Substitutions at the interface between an antibody Fv and Cas2

The target is the bacterial CRISPR-associated protein Cas2: MALYFLSYDLRNNRDYQKLYDELKSFGAIQVLESTWCFKRVNTSIAALRDYFKGFIDKDDGLLIDESVGWATYNSNNTPNNLP

The starting antibody variable domains are: VH: QVQLQQSGPRLVRPSQTLSLTCAISGDSITADLVTWSWIRQSPSRGLEWLGRTYYRVNWLNDYAVSVKSRITVNPDTSRNQFTLQLNSVTPEDTALYYCARPGGASGPHSFAYWGQGTLVTVSS VL: QSALTQPASVSGSPGQSITISCTGTSSDVGGYDSVSWYQQHPDKAPKVLLYDDDKRPSGVSSRFSGSKSGNTASLTISGLQAEDQADYHCSSYASGRQFVFGGGTKLTVL

A model of the two together, with the target as the first chain:
């Protein structure tokens, strides 16, 4: 099981609840205001990017990282609290 | 290579439960980033998405508001298939029923794979 | 769930271009870049022509193009051919983890 971070720039004034609900369905937790983390098996950073871009606008930004390690300061959460 | 094969009765009496099965080949029902849907088609309402089942951390379901109180979609991982159950049917549930899955190159919101369709008639 | 609005029928002659509209709301067509278009011949399952408003899967002719403005998406078929005679459906992802379809458009090629 690998750890992934997902970060975004949401650039439009619209309801992005479909993105947040989709992240929650992955068991993701919000580490920073625009950064979430989750664990998955049998996937790739490219597959995750292609999937999640379907839940944002064409001009929004998206970054997927597979983590080899992490450290946080004053974050909303950390990967230690992943289920 | 993904193929969806449907089965189930074609005649159901009013007030009974409509039950259909969709068998999956060329992919696993637990495939990541995939959802498994039921869609029906009738002359009066056209295509109508009914609901889906999918695996993320746990098995999840989403159901169309119009049928939410009567529908269940269940996975069967041991047989690599999923089922539709629609309770308390009326003649307005008469339709051509499809199972469907969004497809890789066409993203999560476009149904690229469809079963062969099953015409279900609800009548006395 | 409200169905998306499509014209019931359109017609055109071989070689012409036609456009089919699909009108929804800010909770579906206008709120997400997720409009899909399907072609359906008699007794066949629908086939994806376009996804994510304007993208074409591999193997779909460039005669099919999509666009969107506000809450209305459009499918344009250029260089109309006899085999284009079919039903055309639009769909969109929608608020509340829903999918909505249009009522369908019967295209007749004369």
């Amino acid at each position: 099981m690998a750890l992934y971070f997902l970060s975004y720039d949401l650039r439009n004034n619209r309801d992005y609840q479909k993105l947040y609900d989709e992240l929650k369905s992955f068991g993701a937790i919000q580490v920073l205001e625009s950064t979430w983390c989750f664990k998955r098996v049998n996937t790739s950073i490219a597959a995750l990017r292609d999937y999640f871009k379907g839940f944002i606008d064409k001009d929004d930004g998206l970054l997927i990282d597979e983590s080899v390690g992490w450290a946080t300061y004053n974050s909303n959460n950390t990967p230690n609290n992943l289920p | 290579q993904v193929q969806l094969q449907q089965s189930g009765p074609r005649l159901v009496r009013p007030s009974q439960t409509l039950s259909l099965t969709c068998a999956i080949s060329g992919d696993s029902i637990t495939a990541d980033l995939v959802t498994w849907s039921w869609i029906r088609q009738s002359p009066s309402r056209g295509l109508e998405w009914l609901g889906r089942t999918y695996y993320r951390v746990n098995w999840l379901n989403d159901y169309a508001v119009s049928v939410k109180s009567r529908i269940t979609v269940n996975p069967d991982t041991s047989r690599n298939q999923f089922t539709l159950q629609l309770n308390s049917v009326t003649p307005e549930d008469t339709a051509l029923y499809y199972c469907a899955r969004p497809g890789g190159a066409s993203g999560p919101h476009s149904f690229a794979y469809w079963g062969q369709g099953t015409l279900v008639t609800v009548s006395s | 769930q409200s169905a998306l609005t499509q014209p019931a029928s359109v017609s055109g002659s071989p070689g012409q271009s036609i456009t089919i509209s699909c009108t929804g709301t800010s909770s579906d067509v206008g709120g997400y870049d997720s409009v899909s278009w399907y072609q359906q011949h008699p007794d066949k399952a629908p086939k994806v022509l376009l996804y994510d408003d304007d993208k074409r899967p591999s193997g779909v002719s460039s005669r099919f193009s999509g666009s969107k403005s506000g809450n209305t998406a459009s499918l344009t078929i250029s260089g109309l051919q006899a085999e284009d005679q079919a039903d055309y459906h639009c769909s969109s992802y929608a608020s509340g983890r829903q999918f909505v379809f249009g009522g369908g458009t019967k295209l007749t090629v004369l």

The site comprises two helical stretches of Cas2, one bearing Lys18, Asp21, Glu22, Ser25 and Phe26, the other Ala47, Leu48, Tyr51, Gly54 and Phe55. A strand contributes Arg40, and loops supply Arg14, Asp15, Asp57 and Lys58. Antibody residues are always marked heavy or light and are numbered sequentially along each chain; unmarked residues belong to the target.

All structures and binding effects described here come from computation, and none has been measured. Each design is made from, and compared with, the best one so far, called the incumbent.

1. Heavy Arg56Asn/Leu60Phe with light Asp33Ile is predicted to diminish binding severely. In the incumbent, heavy Arg56 of CDR-H2 forms a salt bridge with Glu22, lies against Ser25 and Phe26, and hydrogen-bonds to Tyr51. Heavy Leu60 touches Ser25, and light Asp33 of CDR-L1 engages Lys58. The variant cannot be placed reliably on the target, so its contacts are unknown, and no single substitution can be blamed.

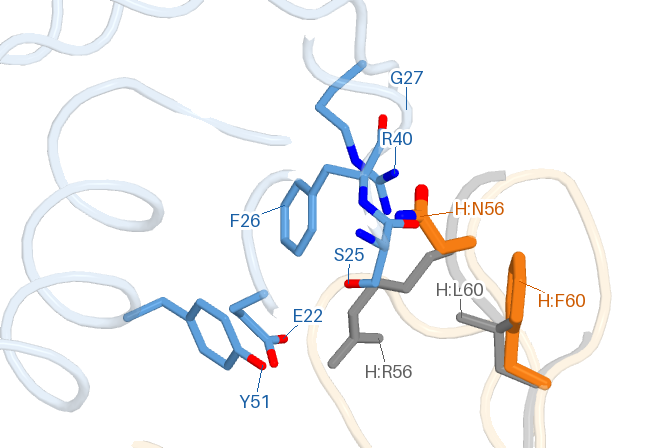
Heavy Arg56Asn/Leu60Phe is overlaid on the earlier pose near Glu22, Ser25, Phe26 and Tyr51, with old side chains gray, new ones orange and target residues blue. Each close-up shows one of several predicted models, with close polar atoms joined by dashes; the text counts only contacts that most of the models share.

2. Heavy Leu60Lys with light Tyr93Trp leaves predicted binding essentially unchanged. The lysine still touches Ser25, plausibly through its aliphatic stem. In CDR-L3, the tryptophan keeps the tyrosine's contact with Lys18 but not that with Phe55. Elsewhere, light Tyr32 gains hydrogen bonds to Lys18 while heavy His109 releases Gly54, so gains and losses may cancel. The incumbent stays.

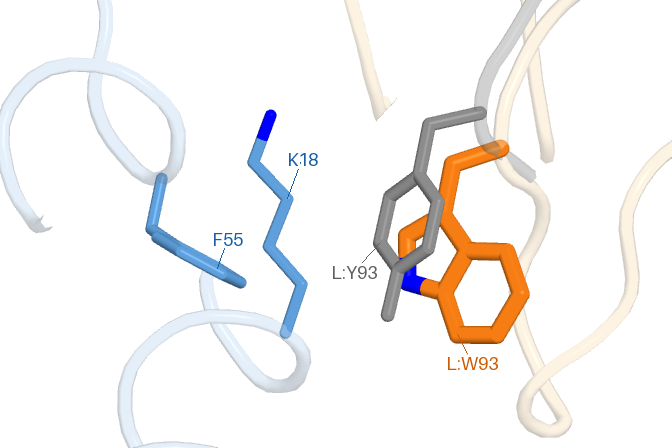
Light Tyr93Trp is shown with Lys18 and Phe55.

3. Heavy Leu33Phe is expected to enhance affinity. Both side chains at this CDR-H1 position sit among Phe26, Ala47, Leu48 and Tyr51, a nonpolar patch spanning the two helices. Since the partners are the same, the gain probably comes from fit: a broad ring can cover more of the patch and pair with its aromatic residues. Light Arg97 meanwhile shifts its salt bridge from Glu22 to Asp21. This design becomes the incumbent.

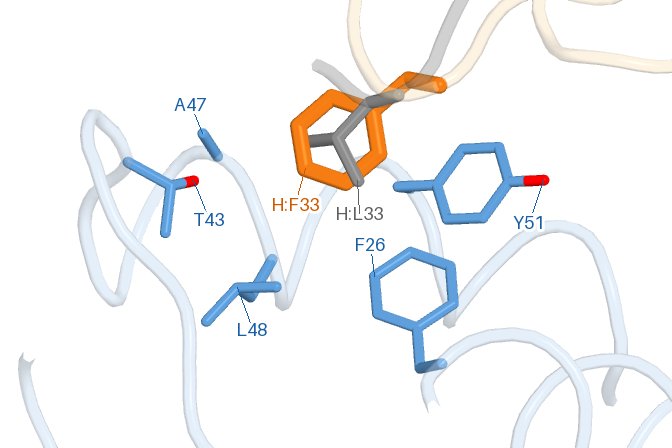
Heavy Leu33Phe is shown among Phe26, Ala47, Leu48 and Tyr51.

4. For heavy Arg56Asp with light Tyr32Ser, the predicted effect is strongly negative. The aspartate pairs with Arg40 but forfeits the arginine's contacts with Glu22, Ser25, Phe26 and Tyr51, and neighbouring heavy Val57 and heavy Leu60 lose their packing too. Light Tyr32, which in this incumbent rests against Arg14, Tyr16, Ile56 and Asp57, gives way to a serine with backbone-mediated hydrogen bonds to Asp15, Lys18 and Phe55. Reversing the charge beside Glu22 is a likely cause, though it is not tested alone.

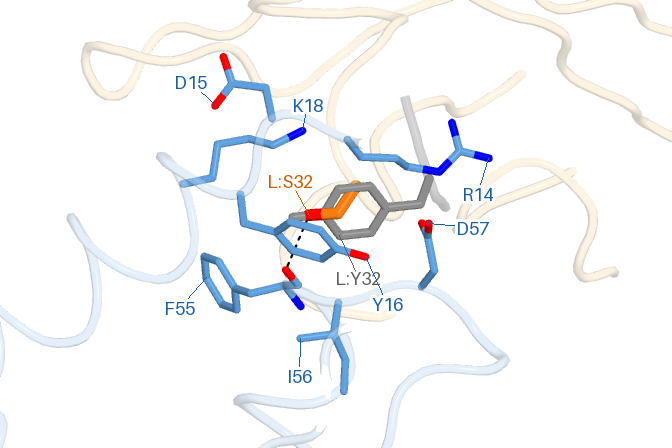
Light Tyr32Ser is shown with Arg14, Asp15, Tyr16, Lys18, Phe55, Ile56 and Asp57.

5. Heavy Leu60Asn/His109Met is expected to reduce affinity. The asparagine only grazes Ser25, where leucine made firm contact. In CDR-H3, methionine stays against Phe55 but lacks the histidine's hydrogen bond to the Gly54 backbone, as its side chain has no donor. Either loss could account for the result.

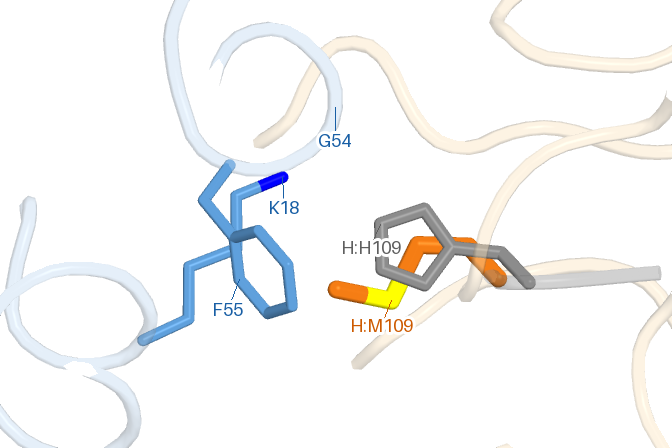
Heavy His109Met is shown with Lys18, Gly54 and Phe55.

6. Heavy Phe33Leu with light Pro57Ala is predicted to diminish binding. The restored leucine meets the same nonpolar patch, while light position 57, in CDR-L2, has no lasting target contact as either residue. Because design 3 isolates the advantage of phenylalanine, removal of the ring is the likelier explanation.

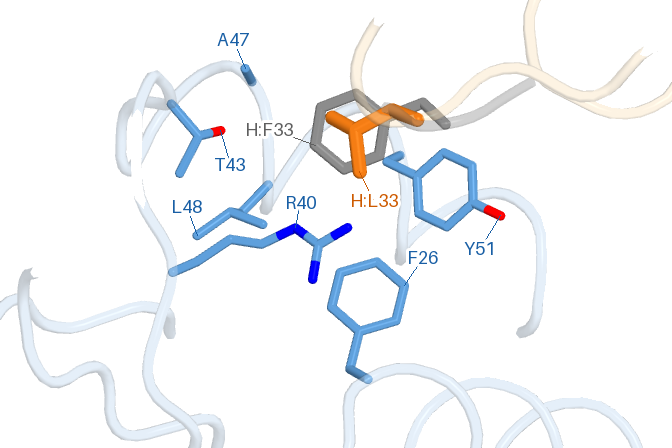
Heavy Phe33Leu is shown with Phe26, Arg40, Ala47, Leu48 and Tyr51.

7. Combining heavy Arg56Ile with light Asp33Met/Asp52Glu has a strongly negative predicted effect. Isoleucine cannot reproduce the arginine's polar bonds to Glu22 and Tyr51, nor can methionine keep the salt bridge that light Asp33 now makes with Lys58. Light Asp52, in CDR-L2, only brushes that lysine in the incumbent. No dependable bound arrangement emerges, so these explanations rest on the old contacts alone.

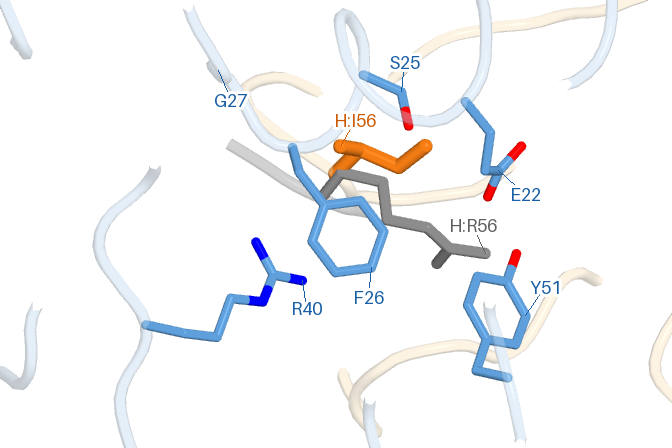
Heavy Arg56Ile is overlaid on the earlier pose near Glu22, Ser25, Phe26 and Tyr51.

8. Light Val29Ile/Tyr32His/Pro57Ala is predicted to boost binding. In CDR-L1, histidine exchanges the tyrosine's contacts with Arg14, Tyr16, Ile56 and Asp57 for packing and a hydrogen bond with Lys18. Adjacent light Asp33 gains a salt bridge with Arg14. Light positions 29 and 57 make no steady contact before or after, but may influence loop shape, so the histidine cannot take sole credit. All three substitutions are carried forward.

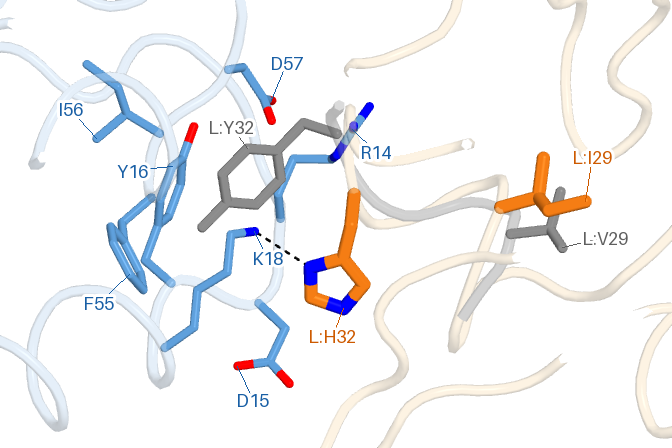
Light Val29Ile/Tyr32His is shown with Arg14, Tyr16, Lys18, Ile56 and Asp57.

9. Heavy Arg56Thr is expected to reduce affinity sharply. Threonine is uncharged and probably too short to link Glu22 and Tyr51 while covering Ser25 and Phe26, and the model finds no convincing placement for the antibody. This isolated substitution suggests that losing the arginine could also suffice to explain designs 1, 4 and 7.

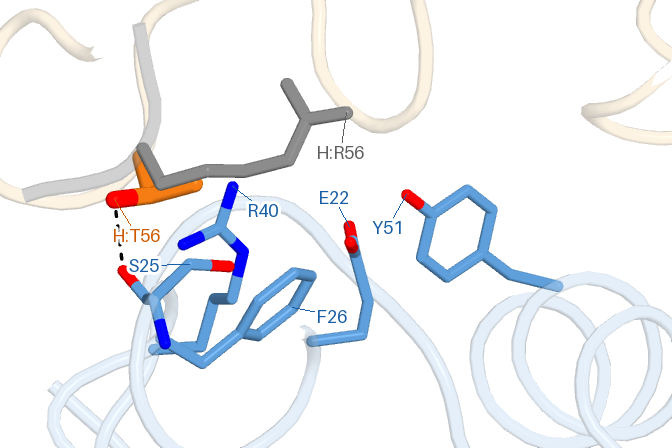
Heavy Arg56Thr is shown with Glu22, Ser25, Phe26, Arg40 and Tyr51.

10. With light Tyr93Gln, the predicted effect is negative. Tyrosine lies against Lys18, whereas glutamine scarcely reaches it. An aromatic face is a good partner for a lysine side chain, an interpretation that also fits the apparent tolerance of tryptophan in design 2.

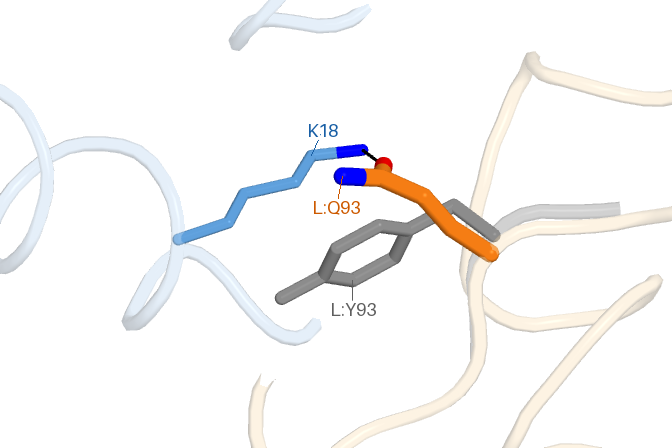
Light Tyr93Gln is shown beside Lys18.

11. Light Asp33His is predicted to diminish binding. The aspartate's salt bridge with Arg14 and hydrogen bond to the Lys58 backbone give way to a hydrogen bond with Lys18. Heavy Pro108 also loses contact with Gly54 and Phe55, and light Gly31 with Arg14. An acid between Arg14 and Lys58 thus seems worth more than relief from the nearby like charge of Asp57.

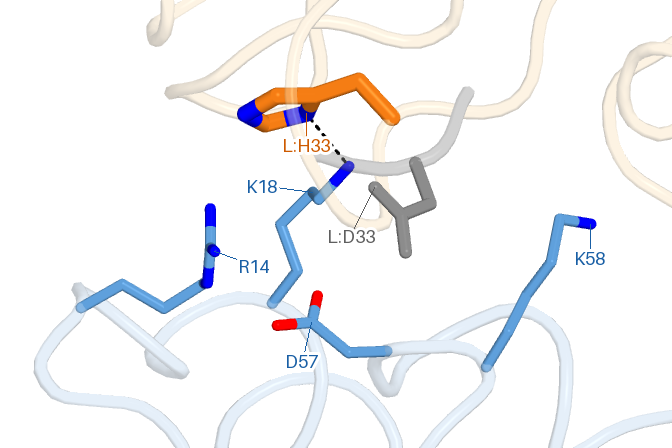
Light Asp33His is shown with Arg14, Lys18, Asp57 and Lys58.

12. For heavy Pro102Asn/His109Trp, the predicted effect is positive. Tryptophan retains the histidine's contact with Phe55 and its hydrogen bond to the Gly54 backbone, and adds packing against Lys18 and Gly54. Unlike the methionine of design 5, it combines a large surface with a ring NH donor, which may explain the difference. Heavy position 102 has no steady target contact either way, but replacing proline could alter CDR-H3, so the gain belongs to the pair. Both enter the incumbent.

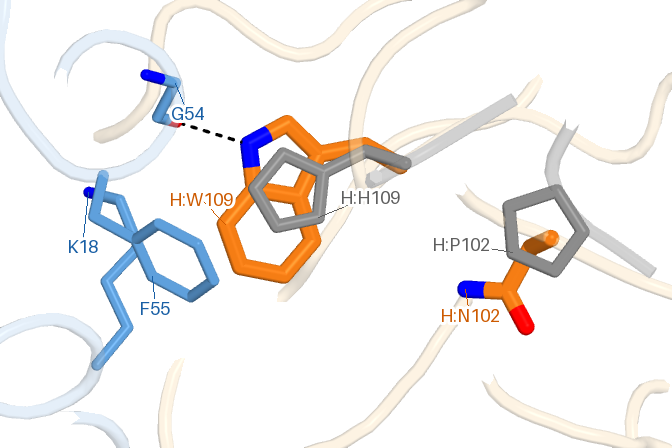
Heavy Pro102Asn/His109Trp is shown with Lys18, Gly54 and Phe55.

13. Heavy Phe33Glu with light Asp52Glu/Arg97Leu is expected to reduce affinity greatly. A carboxylate replaces the ring in the nonpolar patch, where burying a charge should be costly, and leucine cannot keep the salt bridge from light Arg97 to Asp21. Light Asp52 bonds to Lys58 through its own backbone, which glutamate could in principle also do. The modelled complex is too uncertain to reveal new contacts or apportion the damage.

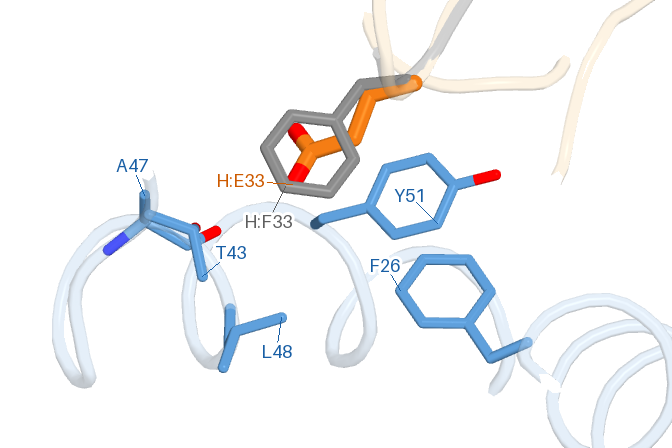
Heavy Phe33Glu is overlaid on the earlier pose among Phe26, Ala47, Leu48 and Tyr51.

14. Light Asp33Glu/Asp52Tyr/Arg97Glu has a negative predicted effect. Light Glu33 keeps the salt bridge with Lys58 but loses that with Arg14, and approaches Asp59 as well as Asp57. Light Glu97 faces Asp21 with a like charge where arginine offered an opposite one. Light Tyr52 adds hydrogen bonds to the backbones of Lys53 and Ile56, apparently too little to offset the poorer electrostatics.

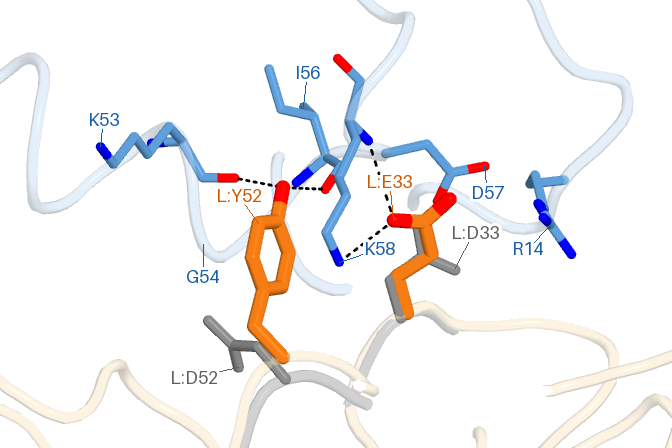
Light Asp33Glu/Asp52Tyr is shown with Arg14, Lys53, Ile56, Asp57 and Lys58.

15. Light Gly31Glu is predicted to diminish binding severely. The glycine's backbone hydrogen bond to Arg14 disappears, and the glutamate finds no steady partner despite its complementary charge. Light His32 moves from Lys18 to Arg14 and Asp57, and heavy Trp109 loses its packing against Gly54. Glycine may permit a CDR-L1 conformation that a larger residue disturbs.

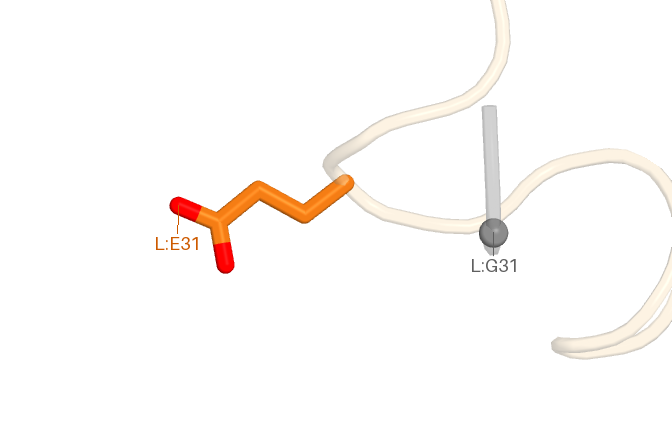
Light Gly31Glu is shown with the old antibody overlaid on the new pose and no target residue near enough to draw.

16. For light Asp33Arg/Asp52Gln, the predicted effect is strongly negative. Arginine reaches the backbones of Lys53 and Ile56 but gives up the salt bridges with Arg14 and Lys58. The glutamine loses the backbone hydrogen bond to Lys58 and merely skims Gly54, while heavy Trp109 loses packing against Lys18 and Gly54. Removing two acids and adding a base probably suits this basic part of the site poorly.

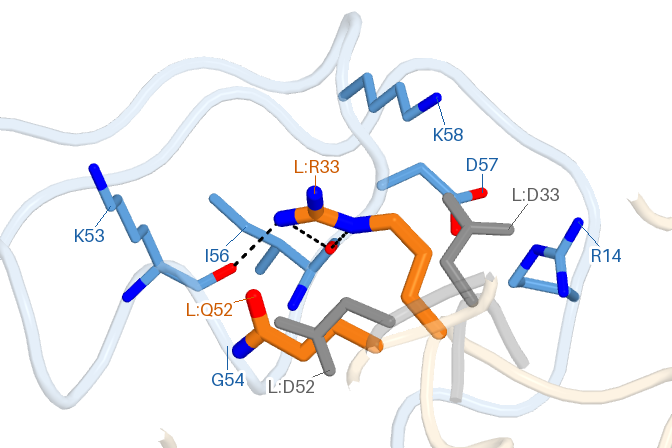
Light Asp33Arg/Asp52Gln is shown with Arg14, Lys53, Gly54, Ile56 and Lys58.

Design 12 is the best overall, with predicted binding far better than that of the starting antibody. It carries heavy Leu33Phe/Pro102Asn/His109Trp and light Val29Ile/Tyr32His/Pro57Ala, and its interface is modelled with confidence.

Its sequence is: VH: QVQLQQSGPRLVRPSQTLSLTCAISGDSITADFVTWSWIRQSPSRGLEWLGRTYYRVNWLNDYAVSVKSRITVNPDTSRNQFTLQLNSVTPEDTALYYCARNGGASGPWSFAYWGQGTLVTVSS VL: QSALTQPASVSGSPGQSITISCTGTSSDIGGHDSVSWYQQHPDKAPKVLLYDDDKRASGVSSRFSGSKSGNTASLTISGLQAEDQADYHCSSYASGRQFVFGGGTKLTVL

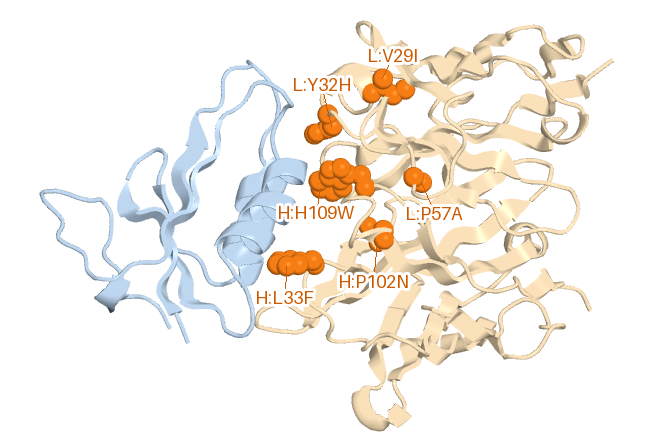
The final complex is shown with the target pale blue, the antibody pale orange and side chains that differ from the start as orange spheres.

On the Cas2 helices, the predictions favor aromatic side chains together with an arginine. Heavy position 33 does best with phenylalanine against Phe26, Ala47, Leu48 and Tyr51. Heavy position 56 calls for arginine, whose length, charge and hydrogen bonding appear to serve Glu22, Ser25, Phe26 and Tyr51 at once. Around Lys18, the favored set is an aromatic residue at light 93, histidine at light 32 and tryptophan at heavy 109, which also covers Phe55 and bonds to the Gly54 backbone. The last two are supported only in combination with other substitutions.

At the charged margins, the predictions favor glycine at light 31, aspartate at light 33 between Arg14 and Lys58, and, less certainly, arginine at light 97 opposite Asp21. They argue against replacing heavy Arg56, putting charge into the nonpolar patch, or trading the light chain's salt bridges for additional hydrogen bonds to the target backbone.